Biochemist: The target is an HPt domain-containing protein from Mariniradius: MSTNPPPVNFDRVEEMAEGDADFRAELISALFKSLSELKEKYLEGAEKHDLEILSQIRHKVKPALALFEIQTVESIIQEGKQILQNQGFGEAFLEHLAQFLDAIDDAVAVVEAELGNTPEA

The starting binder is a nanobody: QVQLQESGGGLVQAGGSLRLSCAASGTTISDRVMGWYRQAPGKEREFVATILYDIIINYADSVKGRFTISRDNAKNTVYLQMNSLKPEDTAVYYCAVARGYGWRSESDYAYWGQGTQVTVSS

Co-folded model of the target and the binder:
Amino acid sequence: MSTNPPPVNFDRVEEMAEGDADFRAELISALFKSLSELKEKYLEGAEKHDLEILSQIRHKVKPALALFEIQTVESIIQEGKQILQNQGFGEAFLEHLAQFLDAIDDAVAVVEAELGNTPEA
Amino acid sequence: QVQLQESGGGLVQAGGSLRLSCAASGTTISDRVMGWYRQAPGKEREFVATILYDIIINYADSVKGRFTISRDNAKNTVYLQMNSLKPEDTAVYYCAVARGYGWRSESDYAYWGQGTQVTVSS
């Protein structure tokens, strides 16, 4: 799998895991679930024009995005918040949504590939 | 292999309506950018409409209010409802699937159908 810039900082994963392979696998699995939920809820909120769904998922994932330094996704969802505040669910938001889908798919793919490389207990 | 099969073209009088269909195989359209383009004789192929989920729905200015793109995920098919047709809508209409999530450029689209002829007479 390739990335262009690194969408996830696996050095943070290694630091937290401290060489514990089982805990490392749990961290990566939890991150995969968080990113997958972000994609699902972001699309749901966008489809329904539901600002509350979007706000809730942004708040829910913020600790994981910060902890694992997923800066591209974090920056993009903050830009989406600004676009919605200033322009609503118009054309600028649709352009933003395409950028979000690119970034989240890259992050999910990288984390999913890392799950496949995790040694089994 | 991805295949796109357009249908529903034909001859219609100005003011009339047609519905084009594009059946896809070898890919699932529900999470992909799908588009319609058209090419009149002697002209460049031009954007008509695009759809991603039920969220990103865009039209060329020349067809806004007259054309509607939609899809049926269970049939893996995208549609173009064309109302209030004009002679300048005469073209071969192509269905396409985008490579990624871009939709604004012809180069965003990786797979194309064979096209279906629409002819609008005055």
């Amino acid at each position: 799998m390739s990335t262009n810039p690194p969408p996830v900082n696996f050095d943070r994963v290694e630091e937290m895991a401290e060489g514990d392979a089982d805990f490392r696998a749990e961290l990566i699995s939890a991150l995969f679930k968080s990113l997958s939920e972000l994609k699902e809820k972001y699309l749901e909120g966008a489809e329904k024009h539901d600002l509350e769904i979007l706000s809730q998922i942004r708040h829910k994932v913020k600790p994981a995005l910060a902890l694992f330094e997923i800066q591209t996704v974090e920056s993009i969802i903050q830009e989406g918040k600004q676009i919605l505040q200033n322009q609503g669910f118009g054309e600028a938001f649709l352009e933003h949504l395409a950028q979000f889908l690119d970034a989240i798919d890259d992050a999910v793919a990288v984390v999913e590939a890392e799950l496949g490389n995790t040694p089994e207990a | 292999q991805v295949q796109l099969q357009e249908s529903g073209g034909g001859l219609v009088q100005a003011g009339g309506s047609l519905r084009l269909s594009c059946a896809a195989s070898g890919t699932t359209i529900s999470d992909r950018v799908m588009g319609w383009y058209r090419q009149a004789p002697g002209k460049e192929r031009e954007f008509v409409a695009t759809i991603l989920y039920d969220i990103i729905i865009n039209y060329a200015d020349s067809v806004k209010g007259r054309f509607t793109i939609s899809r049926d995920n269970a049939k893996n098919t995208v549609y173009l409802q064309m109302n209030s047709l004009k002679p300048e809508d005469t073209a071969v209409y192509y269905c396409a699937v985008a490579r990624g999530y871009g939709w604004r450029s012809e180069s965003d689209y990786a797979y194309w159908g064979q096209g279906t002829q629409v002819t609008v007479s005055s």

Where do they meet?

Structural biologist: On a helical surface, where the target's nonpolar L43, A46, L94, L97, A98 and L101 lie among K39, E47, E91, E95, D102 and D105. Numbering is sequential along each chain, not an antibody scheme. All structures and outcomes here are computed predictions, not measurements.

Biochemist: What does W to F at position 103, in the binder's CDR3, do?

Structural biologist: The design ranks worse than the start, which remains our baseline. W103 rests against target E95 and A98, whereas the F103 design cannot be placed reliably. The smaller ring may cover that patch less well in this sequence.

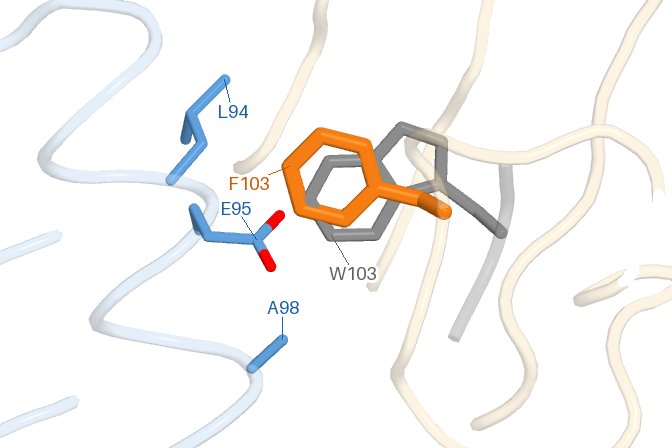
W to F at position 103, with the old side chain gray, the new one orange, and target L94, E95 and A98 blue. In every panel, a dashed line is a polar contact in that particular model; the text counts only contacts that most of the models share.

Biochemist: And M to I at position 34, in CDR1?

Structural biologist: It ranks about the same and is not kept. Neither side chain touches the target consistently.

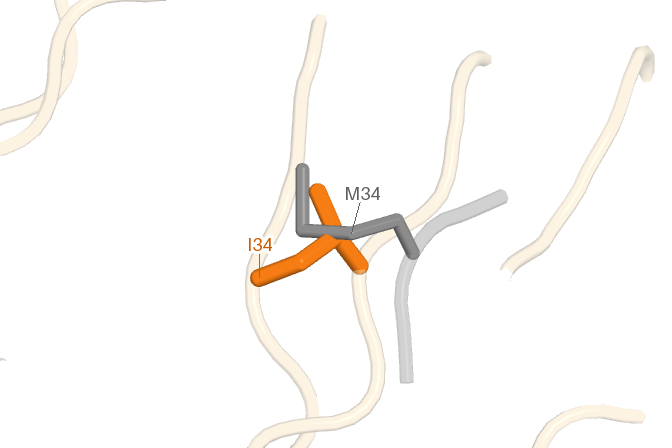
M to I at position 34, with no target residue close enough to draw.

Biochemist: How about Y to N at position 53, in CDR2?

Structural biologist: That ranks far worse. Y53 lies against target L43 and L101, and with asparagine no convincing complex emerges. A short polar amide probably cannot replace a broad ring against two leucines.

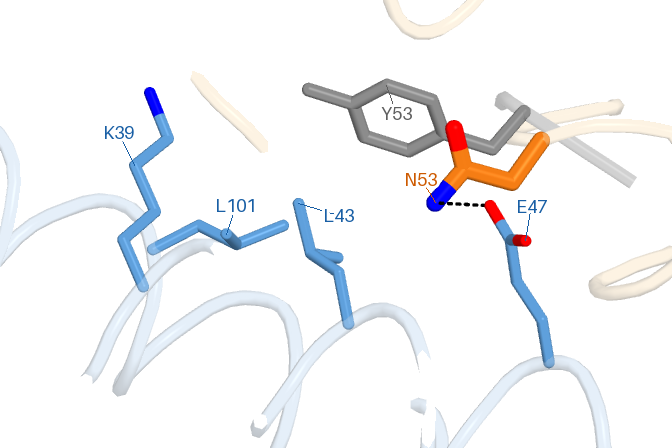
Y to N at position 53, with target K39, L43, E47 and L101.

Biochemist: And Y to D at position 53?

Structural biologist: Also far worse, with the binder's placement uncertain. Aspartate likewise removes the ring from target L43 and L101, and its charge would be costly to bury there.

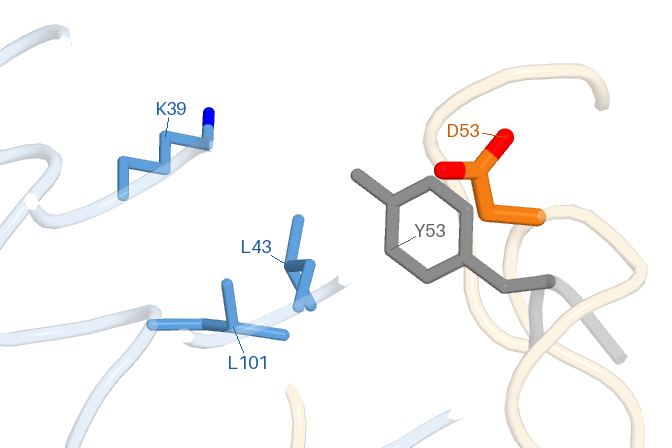
Y to D at position 53, with target K39, L43 and L101.

Biochemist: What about I to L at position 55, in CDR2?

Structural biologist: The design ranks far worse. I55 nestles among target L43, A46, E47 and L97, but leucine yields no dependable arrangement. The two are similarly nonpolar and branch at different carbons, so shape seems to matter.

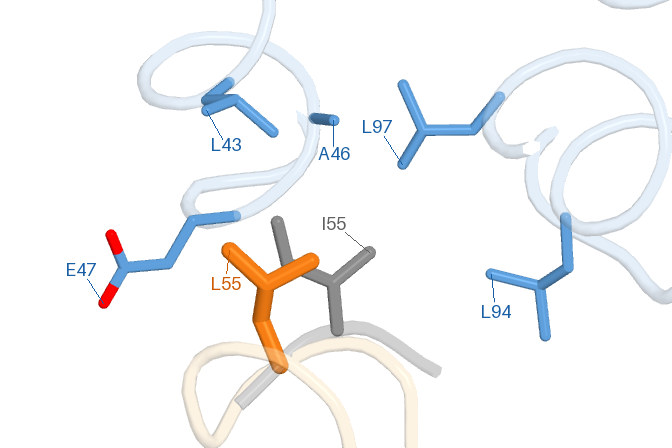
I to L at position 55, with target L43, A46, E47 and L97.

Biochemist: And N to V at position 58, in the same loop?

Structural biologist: This ranks better and becomes the baseline. N58 only grazes target E91 and L94, and V58 makes no lasting contact, so the contacts don't explain the gain.

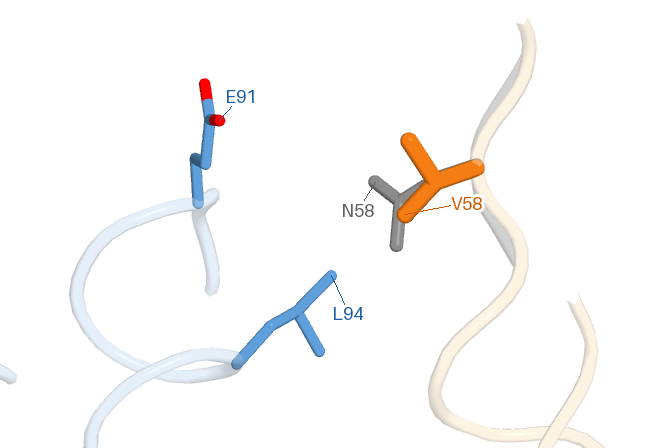
N to V at position 58, with target E91 and L94.

Biochemist: With V58 in place, what does I to H at position 55 do?

Structural biologist: It ranks far worse. No trustworthy complex is predicted, perhaps because a flat, polar ring fits poorly where isoleucine meets target L43, A46 and L97.

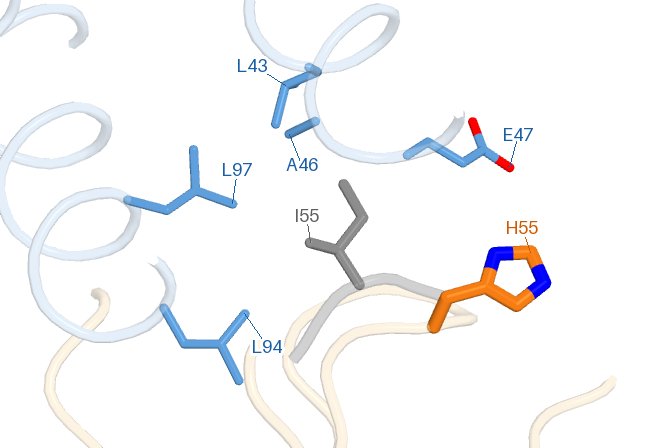
I to H at position 55, overlaid on the baseline pose, with target L43, A46 and L97.

Biochemist: And I to K at position 55?

Structural biologist: Worse than the baseline. Of isoleucine's partners, lysine keeps only target E47. Binder I56 shifts from target L94 to E47 and L97, and binder W103 picks up target E91. Those contacts apparently cannot make up for isoleucine's nonpolar fit.

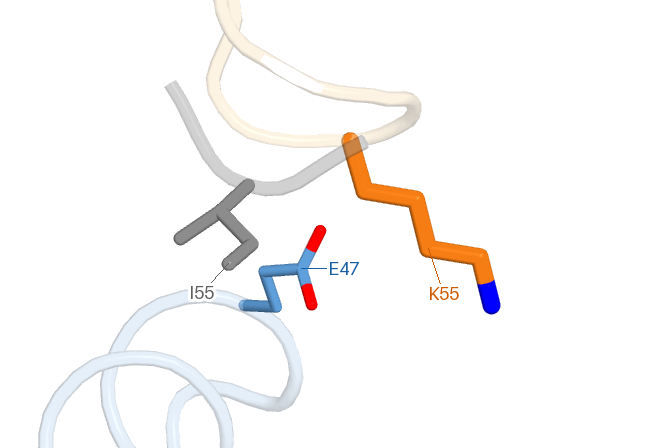
I to K at position 55, with target E47 and the old binder overlaid on the new pose.

Biochemist: What happens with Y to Q at position 101, in CDR3?

Structural biologist: The ranking is far worse. Binder Y101 lies across target A98, L101, D102 and D105, hydrogen bonding to D105. Glutamine leaves the docking unresolved. It can form hydrogen bonds too, but probably lacks the ring's reach and surface.

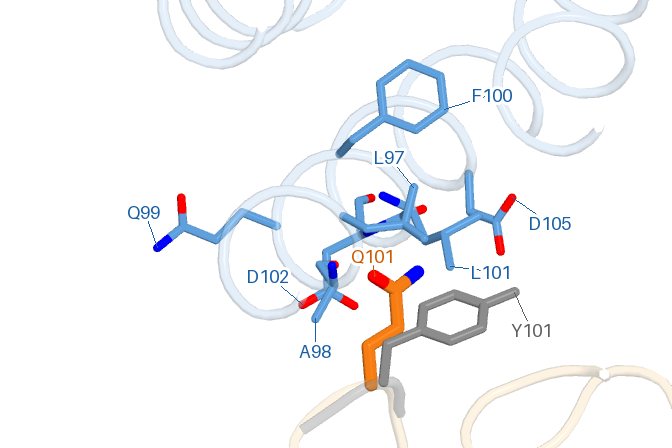
Y to Q at position 101, overlaid on the baseline pose, with target A98, L101, D102 and D105.

Biochemist: And I to L at position 56, in CDR2?

Structural biologist: That design ranks worse. Both residues touch target L94, but binder W103 loses its contact with target E95. The altered branching may nudge the neighboring loop.

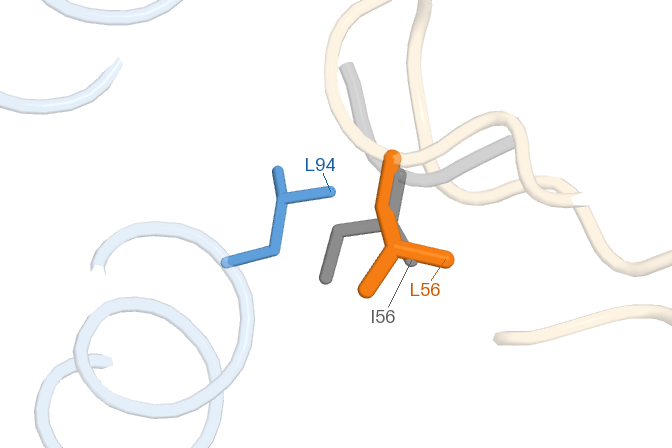
I to L at position 56, with target L94.

Biochemist: What about combining L to I at position 52, I to V at position 56, Y to I at position 101 and R to I at position 104?

Structural biologist: Together they rank far worse, with no reliable placement. In the baseline, binder L52 brushes target L101, I56 meets target L94, Y101 hydrogen bonds to target D105, and R104 forms a salt bridge with target E95. Isoleucine's side chain can make neither polar interaction, though no single mutation can be blamed.

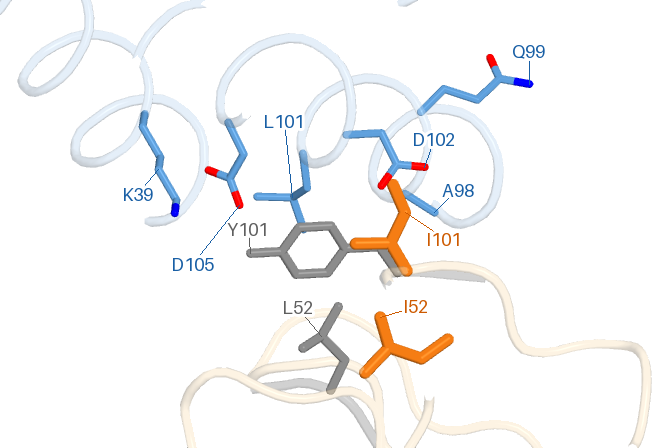
Y to I at position 101 and L to I at position 52, overlaid on the baseline pose, with target A98, L101 and D105.

Biochemist: And D to N at position 54, in CDR2?

Structural biologist: It ranks better, so N54 joins V58 in the baseline. D54 puts a negative charge near target E47, also negative. Asparagine is similar in size but neutral, and only skims E47, so the gain likely comes from relieving repulsion.

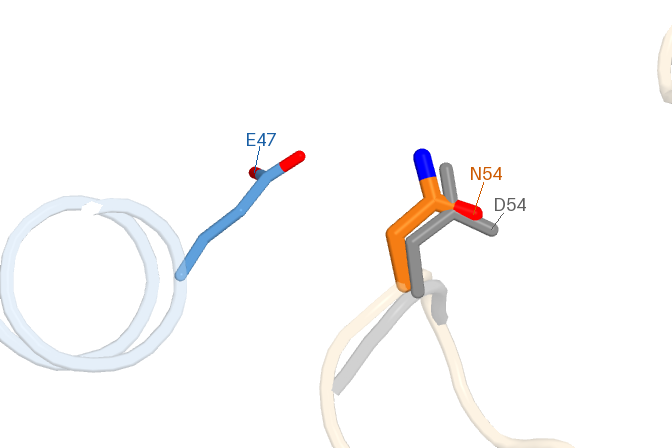
D to N at position 54, with target E47.

Biochemist: How does I to N at position 55 fare?

Structural biologist: Far worse, and the complex is poorly defined. A polar amide presumably cannot reproduce isoleucine's fit against target L43, A46, E47 and L97.

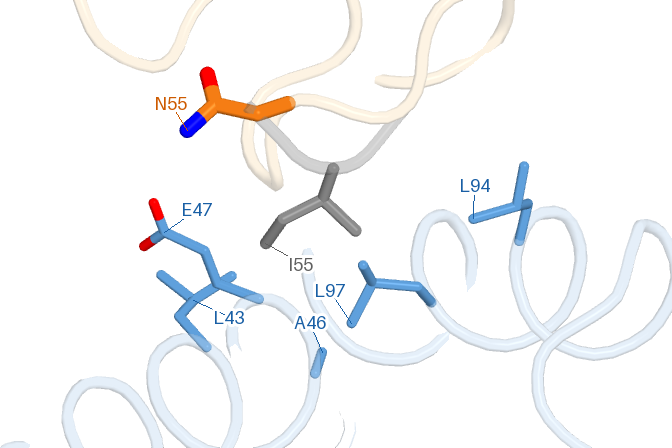
I to N at position 55, overlaid on the baseline pose, with target L43, A46, E47 and L97.

Biochemist: Suppose a design has Y to E at position 53, I to T at position 55, Y to I at position 101 and R to W at position 104?

Structural biologist: It ranks far worse and finds no clear docking. The mutations replace Y53's ring against target L43, I55's nonpolar fit, Y101's hydrogen bond to target D105, and R104's salt bridges, now to target E91 and E95. Their separate costs are unknown.

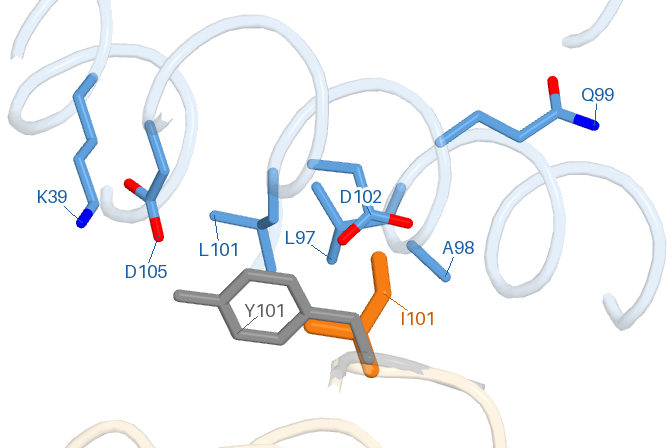
Y to I at position 101, overlaid on the baseline pose, with target A98, L101, D102 and D105.

Biochemist: And R to K at position 32, in CDR1?

Structural biologist: The ranking is essentially unchanged, so R32 stays. Both residues are positive, and neither steadily engages the target.

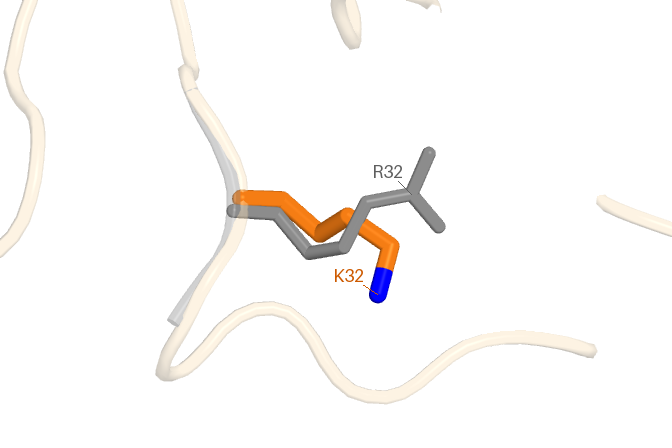
R to K at position 32, with no target residue close enough to draw.

Biochemist: What about I to V at position 29, M to I at position 34, W to F at position 103 and S to Y at position 105?

Structural biologist: The combination ranks better and is kept. F103 touches target L94, E95 and A98, as W103 does in the baseline, and binder Y101 gains a backbone hydrogen bond to target D102. Binder positions 29, 34 and 105 make no persistent contact before or after. No one mutation earns the credit. F103 alone ranks worse in the starting sequence, so its effect may depend on context.

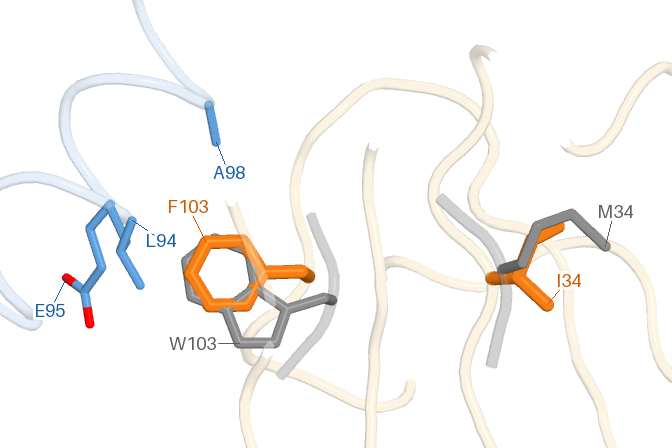
W to F at position 103 and M to I at position 34, with target L94, E95 and A98.

Biochemist: Which design is best overall?

Structural biologist: That one, carrying V29, I34, N54, V58, F103 and Y105: QVQLQESGGGLVQAGGSLRLSCAASGTTVSDRVIGWYRQAPGKEREFVATILYNIIIVYADSVKGRFTISRDNAKNTVYLQMNSLKPEDTAVYYCAVARGYGFRYESDYAYWGQGTQVTVSS

It ranks far better than the start, with moderate confidence in its predicted interface.

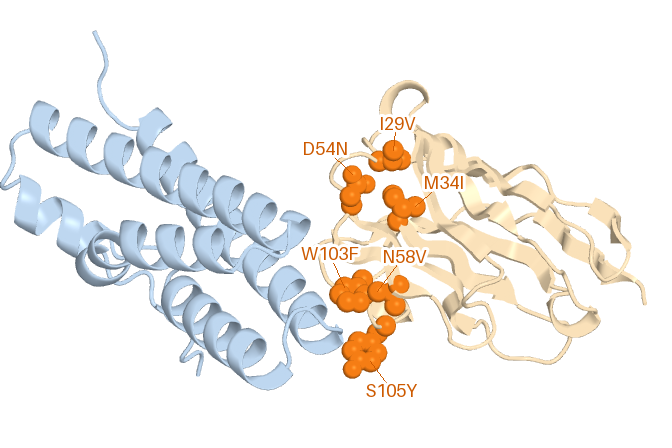
The whole final complex, target pale blue and binder pale orange, with side chains that differ from the start as orange spheres.

Biochemist: So what does this target want from a binder?

Structural biologist: The predictions favor closely fitted nonpolar contacts with compatible charges around them. In CDR2, that means tyrosine at 53 against target L43, and isoleucine at 55 among target L43, A46, E47 and L97. In CDR3, it means tyrosine at 101 hydrogen bonding to target D102 and D105, and an aromatic ring at 103 over target L94, E95 and A98. Binder R104 pairs with target E91 and E95, though it is never changed alone. Valine is favored at binder position 58, for unclear reasons.

On the binder, the predictions argue against a negative charge at 54, smaller polar replacements for either of those tyrosines, polar or charged residues at 55, and even leucine for isoleucine at 55 or 56.